# Substitutions in an antibody against a PTS EIIA domain

This site posed a mixed chemical problem: a binder had to cover methionine, valine and leucine side chains while accommodating two histidines and several negatively charged aspartates. The target was a PTS EIIA type-1 domain-containing protein from Bacillota, and the binder was an antibody Fv.

Target sequence: MFNLLGKKKQKVALFAPAKGRIMDISDVPDDVFSQKMMGDGIAIDPINDEIVAPCDGQIVLLAQTKHAIAMRCRGDLELLIHIGLDTVDLGGEGFVSYVGTGEMVCIGERLIGFDREFLESQGKSLITALVITNNDAKVEQIEKNISNTGGEVMLVTCK

Starting design: VH: QVQLVQSGAEVKKPGASVKVSCKASGYTFLGYVISWVRQAPGQGLEWMGWIYPDVGKTSYNQKLQGRVTMTTDTSTSTAYMELRSLRSDDTAVYYCARSLSRGLSPLAYWGQGTLVTVSS VL: DIVMTQSPDSLAVSLGERATINCKSSQSLFDSKSQKNYLTWYQQKPGQPPKLLIYWASTRASGVPDRFSGSGSGTDFTLTISSLQAEDVAVYYCQSKDGTTYTFGQGTKLEIK

Here is the predicted structure of the unmutated complex.
Amino acid sequence: MFNLLGKKKQKVALFAPAKGRIMDISDVPDDVFSQKMMGDGIAIDPINDEIVAPCDGQIVLLAQTKHAIAMRCRGDLELLIHIGLDTVDLGGEGFVSYVGTGEMVCIGERLIGFDREFLESQGKSLITALVITNNDAKVEQIEKNISNTGGEVMLVTCK
Amino acid sequence: QVQLVQSGAEVKKPGASVKVSCKASGYTFLGYVISWVRQAPGQGLEWMGWIYPDVGKTSYNQKLQGRVTMTTDTSTSTAYMELRSLRSDDTAVYYCARSLSRGLSPLAYWGQGTLVTVSS
Amino acid sequence: DIVMTQSPDSLAVSLGERATINCKSSQSLFDSKSQKNYLTWYQQKPGQPPKLLIYWASTRASGVPDRFSGSGSGTDFTLTISSLQAEDVAVYYCQSKDGTTYTFGQGTKLEIK
Repeated sequence: MFNLLGKKKQKVALFAPAKGRIMDISDVPDDVFSQKMMGDGIAIDPINDEIVAPCDGQIVLLAQTKHAIAMRCRGDLELLIHIGLDTVDLGGEGFVSYVGTGEMVCIGERLIGFDREFLESQGKSLITALVITNNDAKVEQIEKNISNTGGEVMLVTCK
Repeated sequence: QVQLVQSGAEVKKPGASVKVSCKASGYTFLGYVISWVRQAPGQGLEWMGWIYPDVGKTSYNQKLQGRVTMTTDTSTSTAYMELRSLRSDDTAVYYCARSLSRGLSPLAYWGQGTLVTVSS
Repeated sequence: DIVMTQSPDSLAVSLGERATINCKSSQSLFDSKSQKNYLTWYQQKPGQPPKLLIYWASTRASGVPDRFSGSGSGTDFTLTISSLQAEDVAVYYCQSKDGTTYTFGQGTKLEIK
């Protein structure tokens, strides 16, 4: 009966957490990401040196080494932002956090800054992933706006 | 040199739980996926799941859903596999294994195995 | 889920002769992006963990003798031992990956005739 009233599925817009060229997660040169082991999403080859919140939400995990941050947003989506490739072995060197676990954040709020020159001097790729870690459980469809260099990068249709 | 050293054999009763440890050395523990594979006596290999220690992401074999939990302790470079509500057909050798490279590459490095016997 | 089927379940081969083990998957293991077949072979001797032999259908792992070779593409794969040695007595498993999971074949027991 209520389905005859046109009940719409929830849609969640996710915005670029960095500035730069956007690619599908399947194109990342790191099998942990390209095989979607961390979830489905996009990555950015950043031209700047900080990561911002892609939506309003709550920080649920800041990695001890500060190379990755997870948050929960609308639709009960769990997001992971992972800065660079193989950056966990830097032990936190080259990263600073502006937020902590449990904090509420708004879209565009600074989360983590990174030292580009240092990371590059250590031979690290700066490709930064934005993935939905509970994709299989919560996501019906993702529209990826890969041609954008900023702004909305994904529109997620929730289950 | 990559090494995976597992905890010793265990004997359990039906309905109990078991937690097997896998201490890793010789590589950057946080950077590689650890898989768990079991083998019942006289039977083939069964993949149980994996954990990526970097951020603690897991994926489990659906046949084991609700009964298995995989965790890590990064301070000791140790992975754990806990299997709950044990049954007699959970009697097996349990292996941890690390992939050759990043991602779900072939399983190149294996622990020595841990025999878990479930009997009344 | 992928189903991996090996044949035969067991075989006996004379020393120095050729041994052939087949593996069939219910789905193609060829990835068009990487141009790789994601099929792996393992050797397991009694009381030991499995040992990696062949990956990507035909690439020998480090330290594996030249007598071991893998071939095939798509859904049909073969492990060949060109001249059987006594130390090759073992159970052999094929394995696929399917997205984020592994699936093993049931195994093939190889004995000396």

All structures, and all gains, losses and ties, were estimated by computation rather than measured. Binder residues are marked VH or VL, and unmarked residues belong to the target. Numbering is sequential along each chain.

## Design 1: VH S101->Y and VH R102->K

With VH S101->Y and VH R102->K in CDR-H3, the modelled interface improved. The arginine had lain against D30, V32 and D86, forming salt bridges with both aspartates, whereas lysine kept only the bridge to D86. Neither residue at VH 101 made steady contact, so the contacts did not explain the gain. This became the working design.

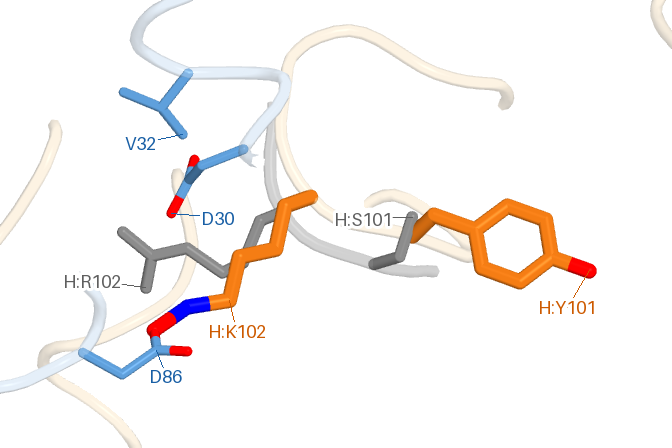
VH S101->Y and VH R102->K near D30, V32 and D86, with old side chains gray, new ones orange and target residues blue. In every panel, a dashed line is a polar contact in that particular model; the text counts only contacts that most of the models share.

## Design 2: VH D54->T, VH G103->Y and VL K33->T

Combining VH D54->T, VH G103->Y and VL K33->T was predicted to be very harmful. In CDR-H2, VH D54 had hydrogen-bonded to H67 and H82, while VL K33 in CDR-L1 had paired with D27. No reliable pose emerged. Lost histidine bonds or crowding where tyrosine replaced glycine were plausible causes.

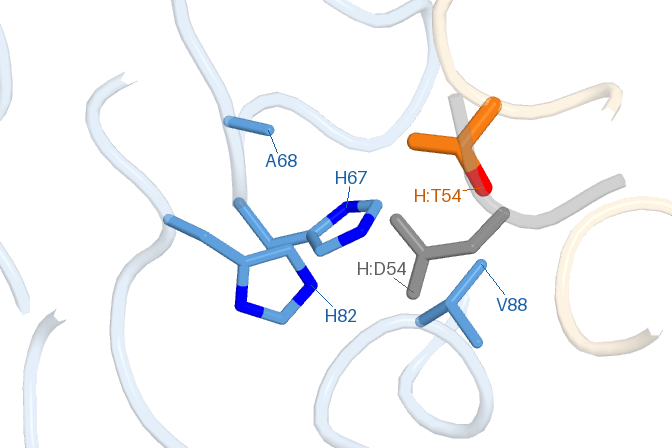
VH D54->T beside H67, H82 and V88.

## Design 3: VH T28->S and VH W50->V

The design carrying VH T28->S and VH W50->V came out far behind in the prediction. VH T28 in CDR-H1 had only grazed D89, but VH W50 in CDR-H2 had covered M37 and M38. The new arrangement was uncertain, though valine probably could not replace the broad ring against these methionines.

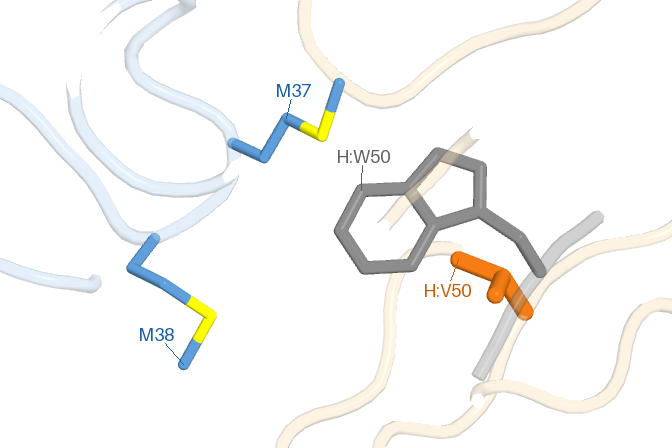
VH W50->V with M37 and M38.

## Design 4: VH L30->I, VH G103->D and VH L104->Q

After VH L30->I, VH G103->D and VH L104->Q, the modelled interface deteriorated. Isoleucine preserved the contact with V88. Where glycine had made only light contact, aspartate placed a negative charge beside D31, suggesting repulsion. VH Q104 still met M37 but lost the backbone hydrogen bond to Q35, another possible cost.

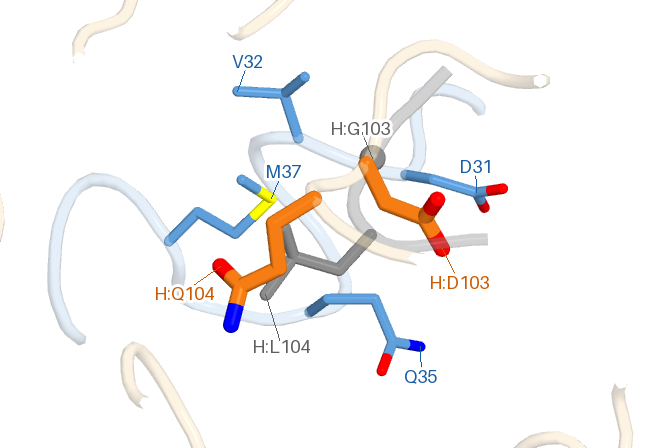
VH G103->D and VH L104->Q among D31, V32, Q35 and M37.

## Design 5: VH Y52->G and VL T100->D

With VH Y52->G and VL T100->D, the antibody was predicted to bind much worse. The CDR-H2 tyrosine had rested on V32 and M38, and the CDR-L3 threonine on M37. The variant could not be placed reliably. Removing a ring and bringing charge toward methionine could each have disrupted this nonpolar patch.

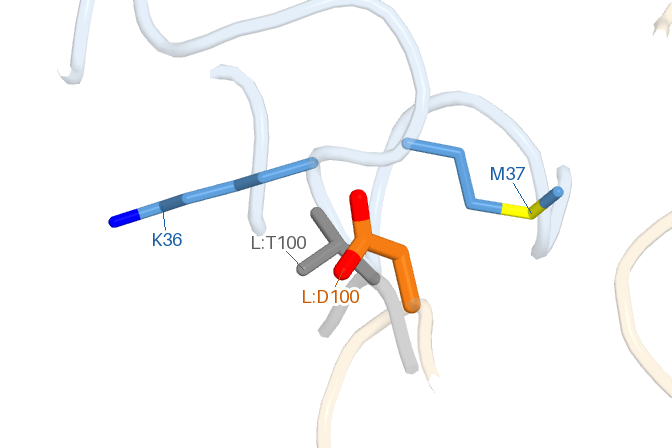
VL T100->D near K36 and M37.

## Design 6: VL K33->T and VL K97->Q

Together, VL K33->T and VL K97->Q were predicted to be harmless. Threonine gave up a hydrogen bond to S26 and the salt bridge to D27, while glutamine in CDR-L3 preserved the hydrogen bond to Q35. The bridge thus seemed dispensable, as exposed ion pairs often are. With no gain, the working design stayed unchanged.

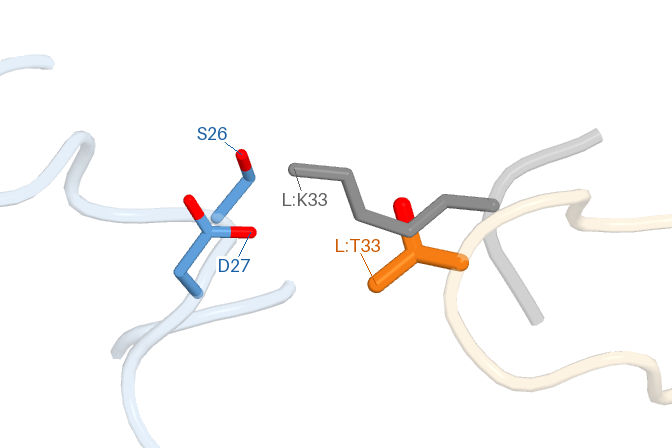
VL K33->T beside S26 and D27.

## Design 7: VH T28->S, VH V55->I and VH G103->N

The combination of VH T28->S, VH V55->I and VH G103->N came out behind in the prediction. Yet glancing contacts became firmer: serine hydrogen-bonded to D89, isoleucine pressed against M38 and L80, and asparagine hydrogen-bonded to D31. VH K102 also gained a salt bridge to D30. These contacts did not explain the loss, although the two larger side chains may have strained the fit.

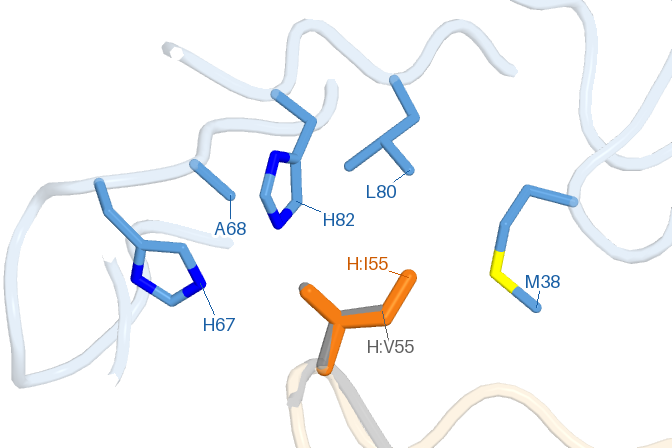
VH V55->I among M38, H67, L80 and H82.

## Design 8: VH D54->V and VL T100->A

Introducing VH D54->V and VL T100->A was predicted to be harmful. Valine still touched H67, but its nonpolar side chain could not hydrogen-bond to either histidine, and alanine lost the contact with M37. New contacts from VH V55 to L61 and VH K102 to D89 apparently did not compensate.

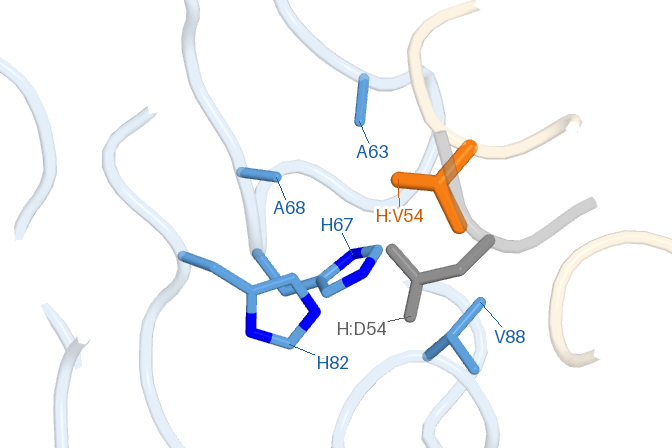
VH D54->V near H67, H82 and V88.

## Design 9: VH W50->I, VH G103->F and VL G99->S

The modelled interface deteriorated sharply with VH W50->I, VH G103->F and VL G99->S. The tryptophan had covered M37 and M38, and both glycines had lain close to Q35 and M37. Without a trustworthy pose, lost aromatic packing and crowding at the glycine positions remained only possible explanations.

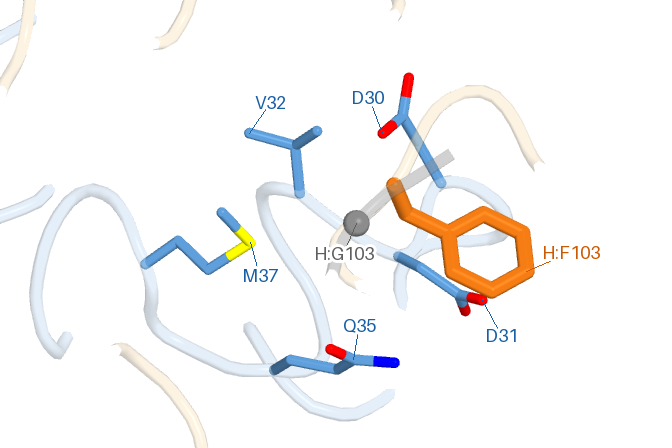
VH G103->F overlaid on the earlier pose, near D31, V32, Q35 and M37.

## Design 10: VH T28->S, VH D54->N and VL K97->R

With VH T28->S, VH D54->N and VL K97->R, the design came out about level in the prediction. Asparagine kept both histidine hydrogen bonds, suggesting that these mattered more than negative charge. Serine gained a hydrogen bond to D89, and arginine added packing to the existing bond with Q35. The working design was retained.

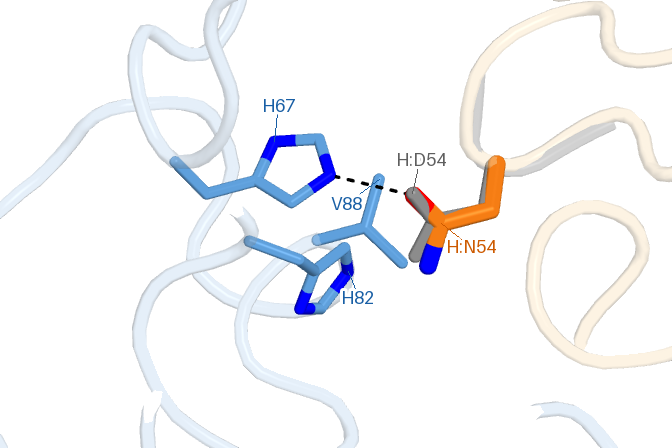
VH D54->N with H67, H82 and V88.

## Design 11: VH L104->F and VL K33->I

The antibody bearing VH L104->F and VL K33->I was predicted to bind worse. Phenylalanine kept leucine's contacts with Q35 and M37, while isoleucine lost those with S26 and D27. Since design 6 had tolerated losing the D27 bridge, that loss alone seemed insufficient, and either new side chain may have fitted poorly.

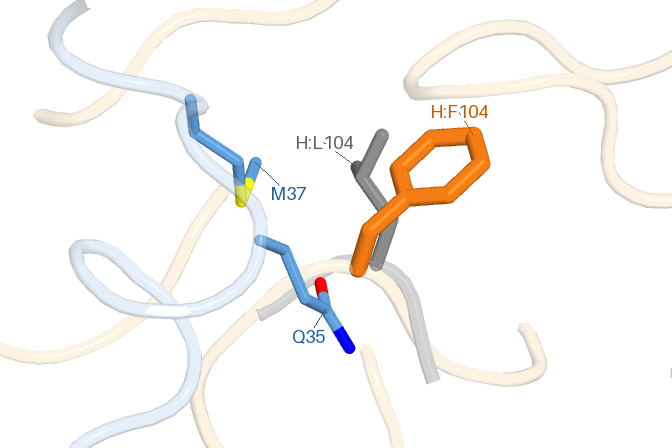
VH L104->F beside Q35 and M37.

## Design 12: VH K102->P and VL G99->S

Pairing VH K102->P with VL G99->S left the design far behind in the prediction, with no dependable pose. Proline removed the charge that had paired with D86 and may have distorted CDR-H3. Serine added bulk near Q35 and M37, so neither substitution could be singled out.

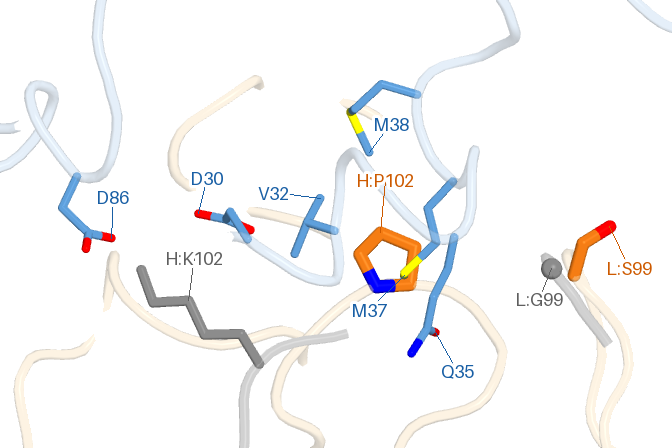
VH K102->P and VL G99->S overlaid on the earlier pose, near D30, Q35, M37 and D86.

## Design 13: VH L30->R, VH G103->A and VL K97->R

The design with VH L30->R, VH G103->A and VL K97->R came out ahead in the prediction. Where glycine had only brushed the target, alanine settled against D31, V32 and M37, and its backbone hydrogen-bonded to D31. Neighbouring VH K102 gained a salt bridge to D30. VH R30 kept the V88 contact, and VL R97 added packing on Q35.

A methyl group may have filled a space too tight for larger residues, although no design isolated its effect. All three substitutions entered the working design.

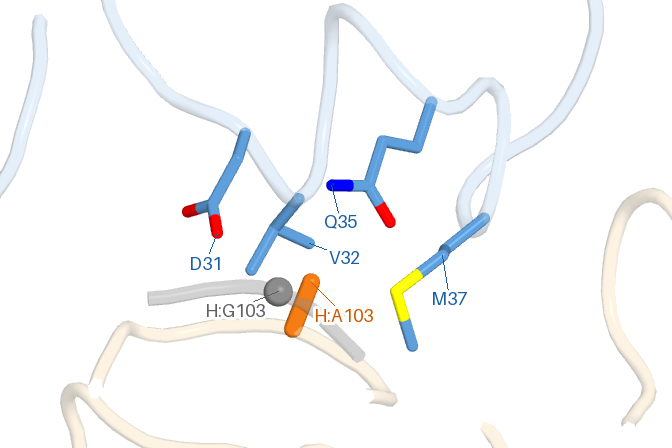
VH G103->A among D31, V32, Q35 and M37.

## Design 14: VH V33->I, VH K102->L and VH L104->I

Together, VH V33->I, VH K102->L and VH L104->I were predicted to be strongly harmful. The lysine had bridged to D30 and D86, which leucine could not do. VH V33 and VH L104 had both touched M37, so their altered shapes may also have contributed. The resulting complex was too uncertain to interpret.

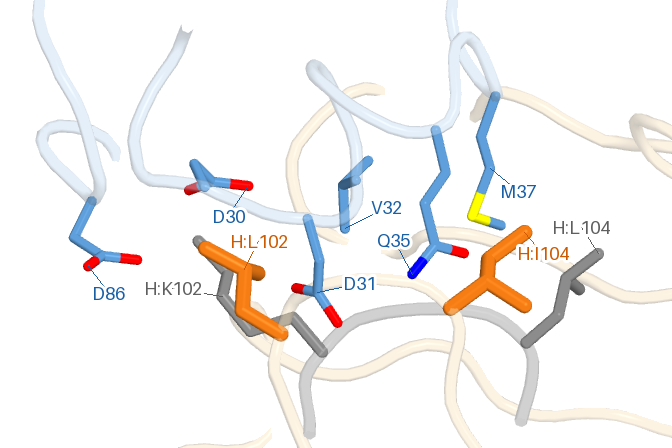
VH K102->L and VH L104->I overlaid on the earlier pose, near D30, M37 and D86.

## Design 15: VH Y52->E, VH V55->I and VL K33->R

Following VH Y52->E, VH V55->I and VL K33->R, the modelled interface deteriorated greatly, and no reliable pose remained. The valine contacting L80 and the lysine paired with D27 changed conservatively. Glutamate, however, replaced a ring against V32 and M38 with a charge, making it the likeliest, though unproven, cause.

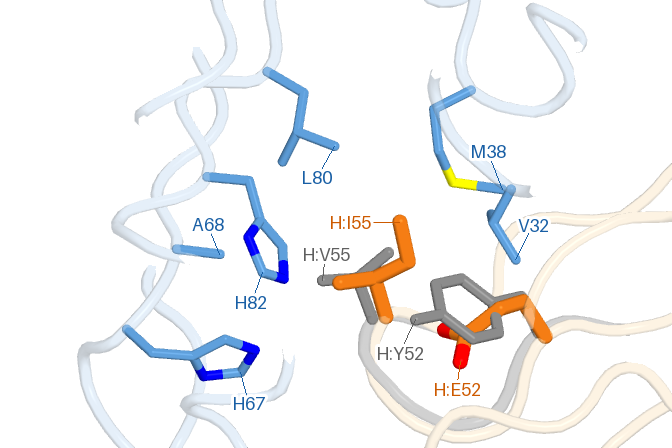
VH Y52->E and VH V55->I overlaid on the earlier pose, near V32, M38 and L80.

## The final design and what the target wanted

Design 13 was the best overall and was predicted to bind far better than the start. It carried VH L30->R, VH S101->Y, VH R102->K, VH G103->A and VL K97->R.

Final design: VH: QVQLVQSGAEVKKPGASVKVSCKASGYTFRGYVISWVRQAPGQGLEWMGWIYPDVGKTSYNQKLQGRVTMTTDTSTSTAYMELRSLRSDDTAVYYCARSLYKALSPLAYWGQGTLVTVSS VL: DIVMTQSPDSLAVSLGERATINCKSSQSLFDSKSQKNYLTWYQQKPGQPPKLLIYWASTRASGVPDRFSGSGSGTDFTLTISSLQAEDVAVYYCQSRDGTTYTFGQGTKLEIK

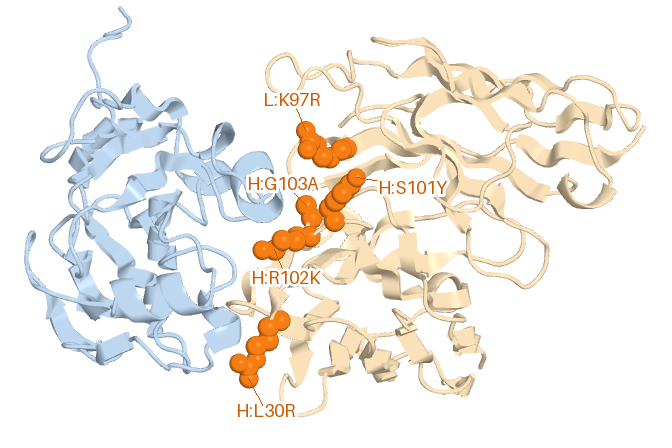
The final complex, with the target pale blue, the binder pale orange and side chains differing from the start as orange spheres.

Because substitutions always came in groups, the preferences of single positions remained inferences. The predictions favored aromatic VH W50 and VH Y52 over the patch formed by V32, M37 and M38. VH V33, VH L104 and VL T100 completed the packing around M37, and VH V55 met L80.

Among the polar contacts, they favored aspartate or asparagine at VH 54 for H67 and H82, a positive side chain at VH 102 for D30 and D86, and a hydrogen-bonding residue at VL 97 for Q35. The salt bridge from VL K33 appeared optional.

At VH 103, the predictions favored a small residue, with alanine in the best design. They argued against anything larger there, against removing the aromatic rings or placing acids by the methionines, and against nonpolar replacements at VH 54 or VH 102.